# Mutational analysis of a nanobody against a PPM-type phosphatase

The target is a PPM-type phosphatase domain-containing protein from Burkholderiales.

Target sequence: MRAAGTSVTGPAHLSDGQDGQDALALRGWRGGWIAAVADGLGSRVNSRAGARLAVQVAQQVARQLPLQADAWRDIPAREVATRIYRRWMASVPWADKASAATTLLLLVCDAQGYARVWQIGDGLVLCRLRGKVQPITPERTGFGNQTLALGVQRAWSDWHTDSFMLQDPDDLVMLMTDGVADDLAAPVLGGFTAVVHRELQQRSRRQARRWLTHELKYWATPRHADDKTVAVVFKDK

Starting nanobody, numbered sequentially along the chain: QVQLQESGGGLVQAGGSLRLSCAASGNTRGIFLVGWYRQAPGKEREFVAAIFRDGITEYADSVKGRFTISRDNAKNTVYLQMNSLKPEDTAVYYCASQSGGYWGQGTQVTVSS

Here is the predicted structure of the unmutated complex.
Amino acid sequence: MRAAGTSVTGPAHLSDGQDGQDALALRGWRGGWIAAVADGLGSRVNSRAGARLAVQVAQQVARQLPLQADAWRDIPAREVATRIYRRWMASVPWADKASAATTLLLLVCDAQGYARVWQIGDGLVLCRLRGKVQPITPERTGFGNQTLALGVQRAWSDWHTDSFMLQDPDDLVMLMTDGVADDLAAPVLGGFTAVVHRELQQRSRRQARRWLTHELKYWATPRHADDKTVAVVFKDK
Amino acid sequence: QVQLQESGGGLVQAGGSLRLSCAASGNTRGIFLVGWYRQAPGKEREFVAAIFRDGITEYADSVKGRFTISRDNAKNTVYLQMNSLKPEDTAVYYCASQSGGYWGQGTQVTVSS
Repeated sequence: MRAAGTSVTGPAHLSDGQDGQDALALRGWRGGWIAAVADGLGSRVNSRAGARLAVQVAQQVARQLPLQADAWRDIPAREVATRIYRRWMASVPWADKASAATTLLLLVCDAQGYARVWQIGDGLVLCRLRGKVQPITPERTGFGNQTLALGVQRAWSDWHTDSFMLQDPDDLVMLMTDGVADDLAAPVLGGFTAVVHRELQQRSRRQARRWLTHELKYWATPRHADDKTVAVVFKDK
Repeated sequence: QVQLQESGGGLVQAGGSLRLSCAASGNTRGIFLVGWYRQAPGKEREFVAAIFRDGITEYADSVKGRFTISRDNAKNTVYLQMNSLKPEDTAVYYCASQSGGYWGQGTQVTVSS
């Protein structure tokens, strides 16, 4: 299993001299990968710190999953989400936890390609499985402008979770913040995935990160100035 | 910033051909893909074709085999060659980069029977 990921501060934050509000954690895990992506809610004064804590907490919880494949694969998704939520709440230093509100996308993938996803809030989890590109993230069917995030008091039902197997050599999972995802119409997700996979496959780990960073830095966004974060987990040849 | 300008629309009889152009200026290095979309009166905007930086192409099922998207990098221009046109191809055609949500005035294509 290979992975590549980067986070690039958007033009709006650069022009204001502010740091980006996205966060990324990407770590090797038992021959597989842990990938976590968070997007701090832009209206919240501490959301950058909240996003960084979210990806740190998510990877810490994931690293503590059971060693045996059947045990880690069978742990209830709710239990993992609850551990992340409780640890994040304990780690945020401000009494007003909503001041640090953030989204979170978490992928845990083992060496055999068994993948599990946890999502709260906006962003896109996209996979290619046996030649079919599809979002894991559900369509918004929903209740107007309701904000889902860590730090906004919600129930387990606010999380989306899924599991699947990366079997084919071209199978992959991408995690994206809205700074990238909002620019991709559904019909172009297949072509986007194919180009990204080919470019990453032909590069070393360091060259793959440079390529991604360069693409996100120069991403043509005439009306959208958000931070941009991508993580990709894909099969090794 | 990137700027895209559509041209080449017009009136054509069914079975005829047209070639649309999408000229890019500004931050053309930041373009990962260029897509063509169309909107007929009273209908939602729909995807037609896209070309990616590496030359990969995508087509809507309704236009496969009749339309060809291509690129001239020297002119920073993407073309949509539309052959075997049908009355149902009548629409305003738009080109856009991956930063969707920017829509110019488009170019009108009218296919008469």

All structures and binding changes described here are computational predictions, and none has been checked by measurement.

## 1. Positions 53 and 101

The first candidate mutates R to N at position 53 (CDR2) and G to W at position 101 (CDR3). It is predicted to bind far worse than the starting nanobody, which remains the reference, the design to beat. In the reference, binder R53 forms a salt bridge with target E215, while G101 has no stable contact. The candidate cannot be placed reliably, possibly because of the lost charge, the added bulk or both.

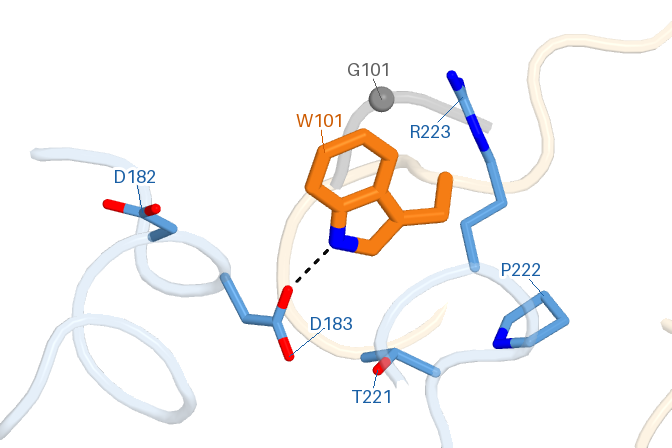
G to W at position 101 near target D183, P222 and R223, with the old side chain gray, the new one orange and target residues blue. These views use one predicted model apiece and draw its polar contacts as dashes; the discussion ignores those that don't recur across predictions.

## 2. Position 27

Mutating N to L at position 27 (CDR1) leaves predicted affinity about level, and the reference stands. The asparagine only grazes target Y218 and A220, and the leucine makes no lasting contact. Other changes may cancel out: binder R29 gains a salt bridge to target E215, while binder G30 loses its backbone hydrogen bond to target A220.

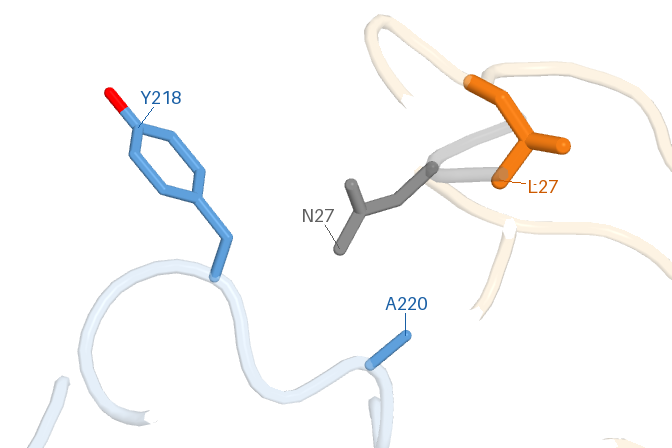
N to L at position 27, with target Y218 and A220.

## 3. Positions 27 and 53

N to S at position 27 with R to N at position 53 is strongly disfavored by the calculation. No dependable binding mode emerges. Since position 27 is peripheral, suspicion falls on the recurring N53, which is too short and uncharged to reproduce the salt bridge with target E215.

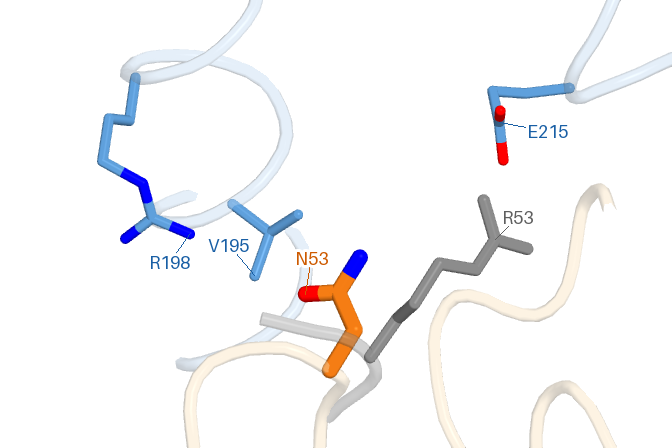
R to N at position 53, with target V195, R198 and E215.

## 4. Positions 27 and 30

With N to D at position 27 and G to F at position 30, both in CDR1, predicted affinity decreases. Binder D27 makes no stable contact. F30 lies against target H214, but the glycine's backbone hydrogen bond to target A220 is gone. A large side chain may keep this loop from approaching closely enough.

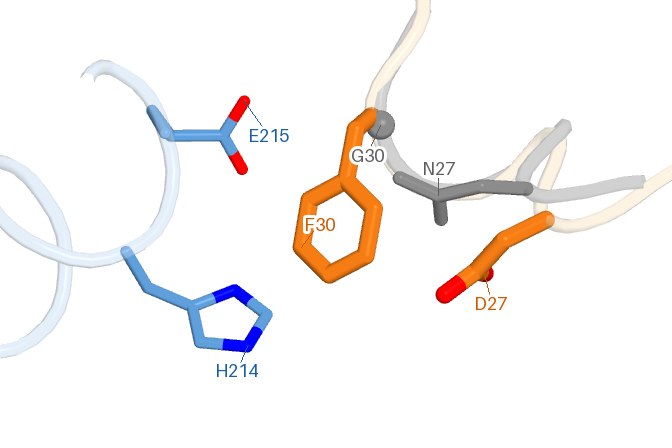
G to F at position 30 and N to D at position 27 near target H214 and E215, with the old binder laid onto the new pose.

## 5. Positions 101 and 102

This candidate carries G to R at position 101 and Y to F at position 102, both in CDR3. It is predicted to bind better and becomes the reference. Where glycine had no stable contact, binder R101 rests against target D182 and hydrogen-bonds to H224. Binder F102 keeps the tyrosine's contact with target R223 and adds P222, a good partner for an aromatic ring. Either mutation could supply the gain.

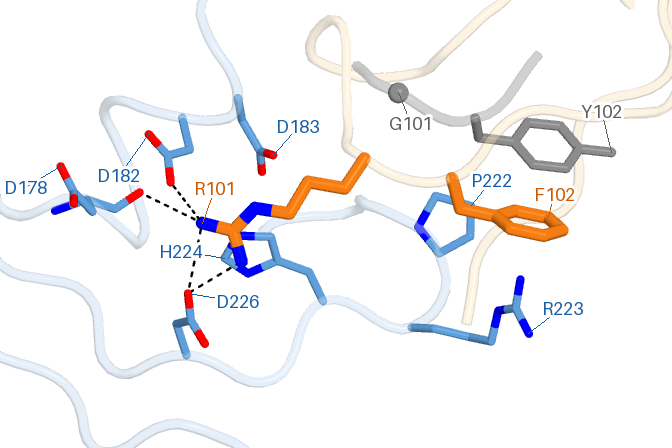
G to R at position 101 and Y to F at position 102, with target D182, P222, R223 and H224.

## 6. Positions 30, 53 and 101

The mutations are G to D at position 30, R to E at position 53 and R to I at position 101. The predicted effect is strongly negative, and the model finds no convincing complex. Binder E53 would face the like charge of target E215, I101 cannot offer a side-chain hydrogen bond to target H224, and D30 may disturb the backbone pairing with target A220.

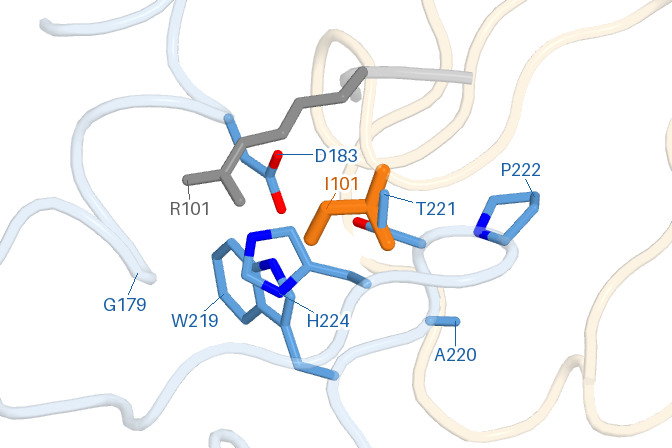
R to I at position 101 near target D183, P222 and H224, with the variant laid onto the earlier design's pose.

## 7. Position 54

D to Q at position 54 (CDR2) is favored by the calculation and is carried forward. The aspartate contacts target V195 and forms a salt bridge with R198; the glutamine gives up that bridge and lies against V195 and E199. Nearby, binder I56 gains contact with target A194 and V195. A neutral amide may suit a helix bearing both charges and let the loop settle closer.

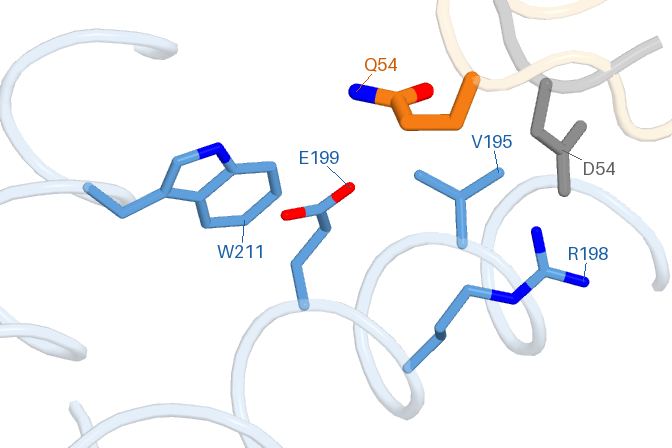
D to Q at position 54, with target V195, R198 and E199.

## 8. Positions 30, 52 and 102

Predicted affinity is much lower with G to R at position 30, F to N at position 52 (CDR2) and F to L at position 102. The candidate has no reliable pose. In the reference, binder F52 covers target V188, G191, F192 and V195, a hydrophobic patch ill suited to asparagine. The backbone bond of binder G30 and the ring contact of F102 with target P222 are also at stake, so the cause is unresolved.

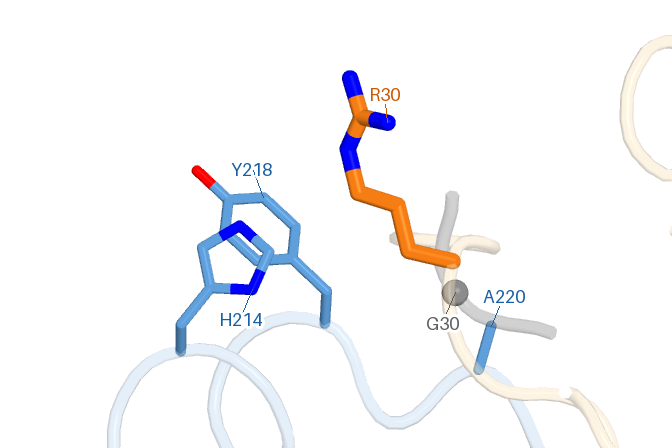
G to R at position 30, with target H214, Y218 and A220.

## 9. Positions 30, 33 and 99

A candidate combining G to F at position 30, L to F at position 33 (CDR1) and S to H at position 99 (CDR3) is predicted to bind worse. Binder F33 meets target V188 just as the leucine does, and H99 turns a glancing contact with target T221 into a firmer one. F30, now against target Y218, again forfeits the backbone bond to A220, a plausible shared cause with candidate 4.

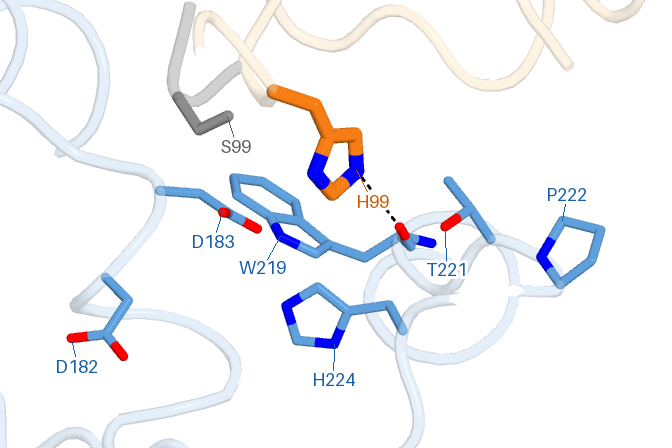
S to H at position 99, with target D183, T221 and P222.

## 10. Position 32

On mutation of F to I at position 32 (CDR1), predicted affinity decreases sharply. The phenylalanine sits among target F192, V195, W211, E215 and W219, whereas isoleucine merely brushes V195 and E215. Hydrophobicity alone seems insufficient; this largely aromatic pocket appears to need the reach of a flat ring.

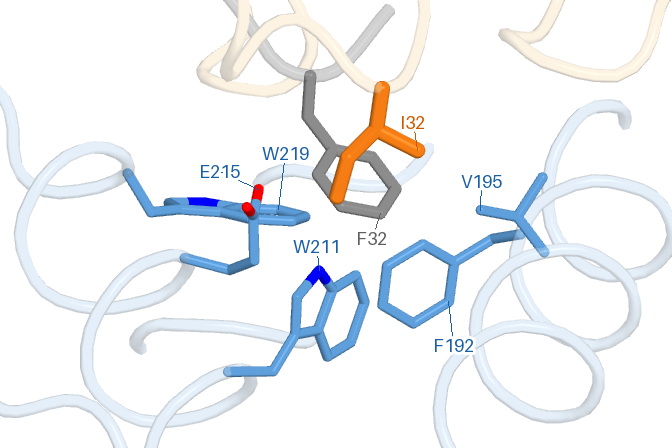
F to I at position 32, with target F192, V195, W211, E215 and W219.

## 11. Positions 30, 52 and 53

The calculation strongly disfavors G to D at position 30, F to Y at position 52 and R to H at position 53 together. No pose can be trusted. Binder Y52 would bring a hydroxyl to the nonpolar patch around target F192, and the mostly neutral H53 is a poor partner for target E215. D30 may also contribute.

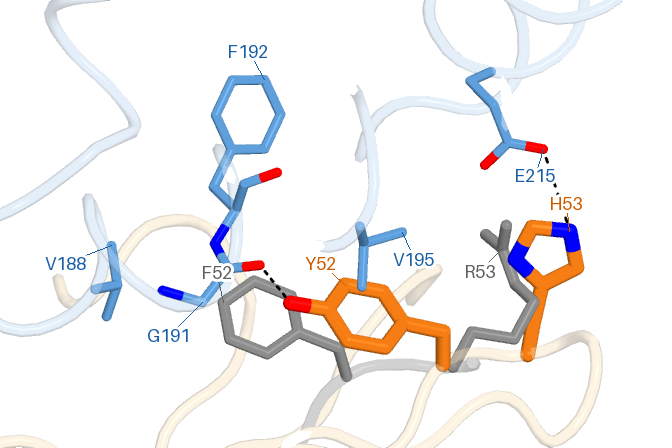
F to Y at position 52 and R to H at position 53, with target V188, F192, V195 and E215.

## 12. Position 56

I to V at position 56 (CDR2) has essentially no predicted effect and is not adopted here. The smaller side chain keeps target V195 but loses A194 and R198, suggesting that those contacts add little.

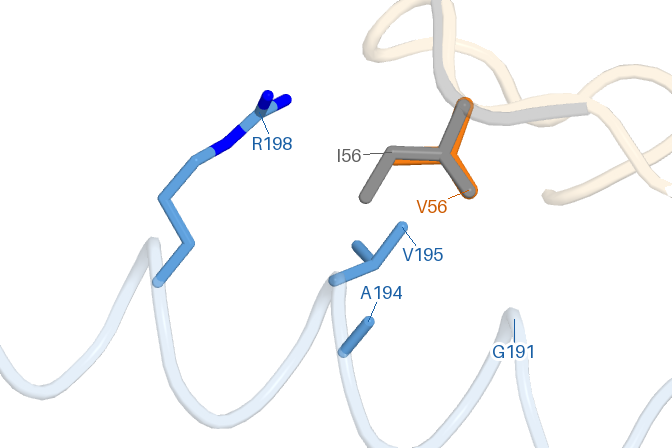
I to V at position 56, with target A194, V195 and R198.

## 13. Positions 34, 56 and 101

With V to M at position 34 (CDR1), I to V at position 56 and R to G at position 101, predicted affinity increases, giving a new reference. Binder position 34 has no stable target contact before or after, and V56 lies against target G191 and V195. In the preceding reference, binder R101 sits near the like-charged target R223; glycine removes this pairing and only skims P222. Binder Q98 also gains target D183, and F102 gains A220. Relief of repulsion is plausible, but an indirect effect of M34 cannot be excluded.

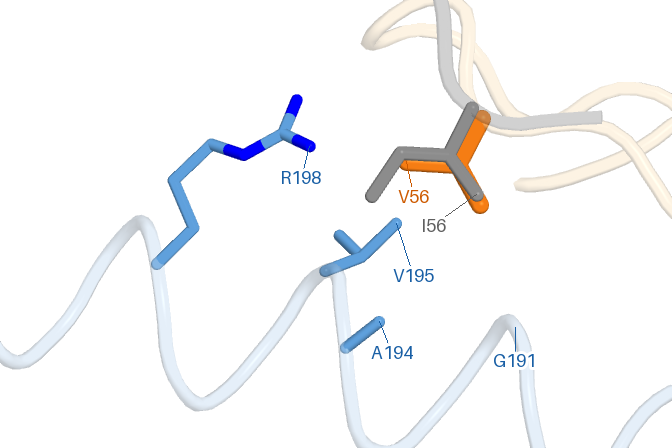
I to V at position 56, with target G191, A194, V195 and R198.

## 14. Positions 29, 33 and 53

R to S at position 29 (CDR1), L to F at position 33 and R to K at position 53 together have a negative predicted effect. Binder S29 loses the arginine's hydrogen bond to target H214. F33 extends from target V188 to L184, which binder S99 no longer contacts. K53 preserves the salt bridge with target E215, so the lost hydrogen bond or crowding by F33 seems the likelier cost.

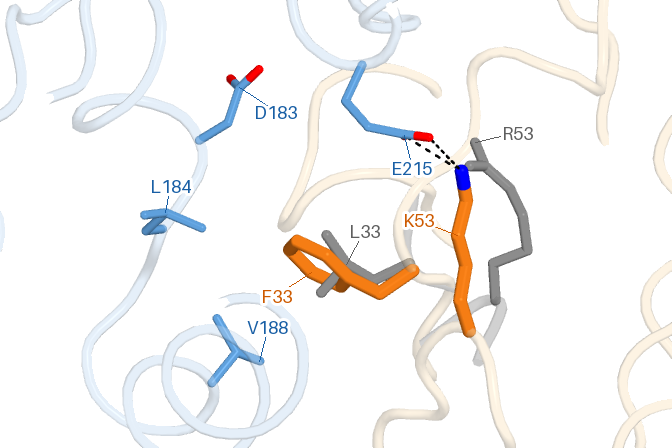
L to F at position 33 and R to K at position 53, with target L184, V188 and E215.

## 15. Positions 27 and 32

Predicted affinity is lower for N to E at position 27 with F to Y at position 32. Binder E27 loses only a faint contact with target A220. Y32 keeps target F192 and W219 but loses V195, W211 and E215, suggesting that the pocket accommodates the hydroxyl poorly.

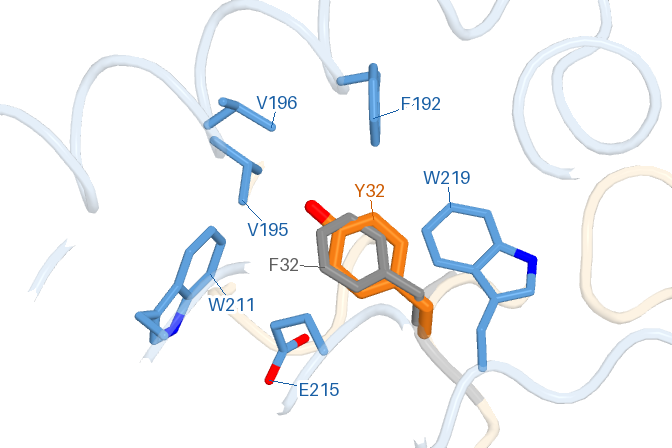
F to Y at position 32, with target F192, V195, W211 and W219.

## 16. Positions 32 and 50

Pairing F to Y at position 32 with A to F at position 50 (CDR2) gives a candidate predicted to bind far worse. Its placement is uncertain. Binder A50 lies just within reach of target V188, and a ring there may crowd the interface, compounding any cost of Y32.

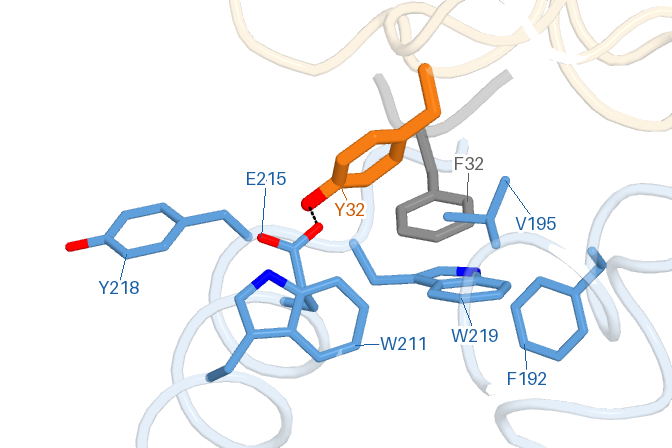
F to Y at position 32, with target F192, W211, E215 and W219.

## What the predictions favor

Candidate 13 is the best design, with a confidently modelled interface and predicted affinity far above that of the start. It retains V to M at position 34, D to Q at position 54, I to V at position 56 and Y to F at position 102.

Final sequence: QVQLQESGGGLVQAGGSLRLSCAASGNTRGIFLMGWYRQAPGKEREFVAAIFRQGVTEYADSVKGRFTISRDNAKNTVYLQMNSLKPEDTAVYYCASQSGGFWGQGTQVTVSS

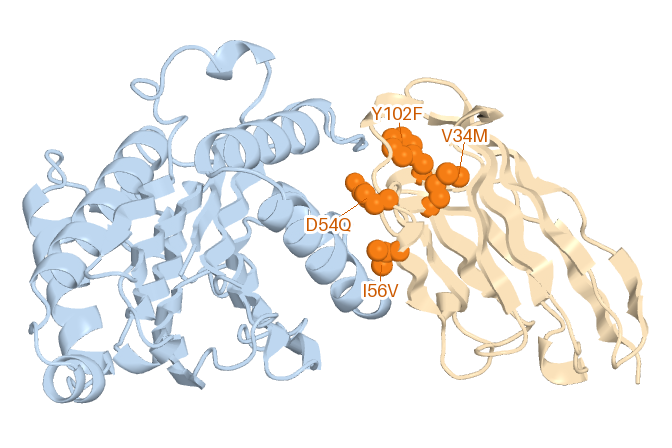
The final complex, with the target pale blue, the binder pale orange and side chains that differ from the start as orange spheres.

The predictions favor a hydrophobic core with binder F32 in the pocket of target F192, W211 and W219, and binder F52 across target V188 to V195. Binder L33 and framework F47 also cover target V188, while binder F102 meets target A220 to P222. Around this core, they favor glycine at binder position 30 for backbone pairing with target A220, a positive side chain at 53 for target E215, and neutral glutamine over aspartate at 54. Binder R29 may help through target H214; position 56 accepts isoleucine or valine, and 27 appears peripheral.

The clearest mutation to avoid is isoleucine at binder position 32. On the weaker evidence of combined mutations, the predictions also disfavor tyrosine at 32, replacing G30 or F52, losing the positive charge at 53, and adding bulk at 33 or 50.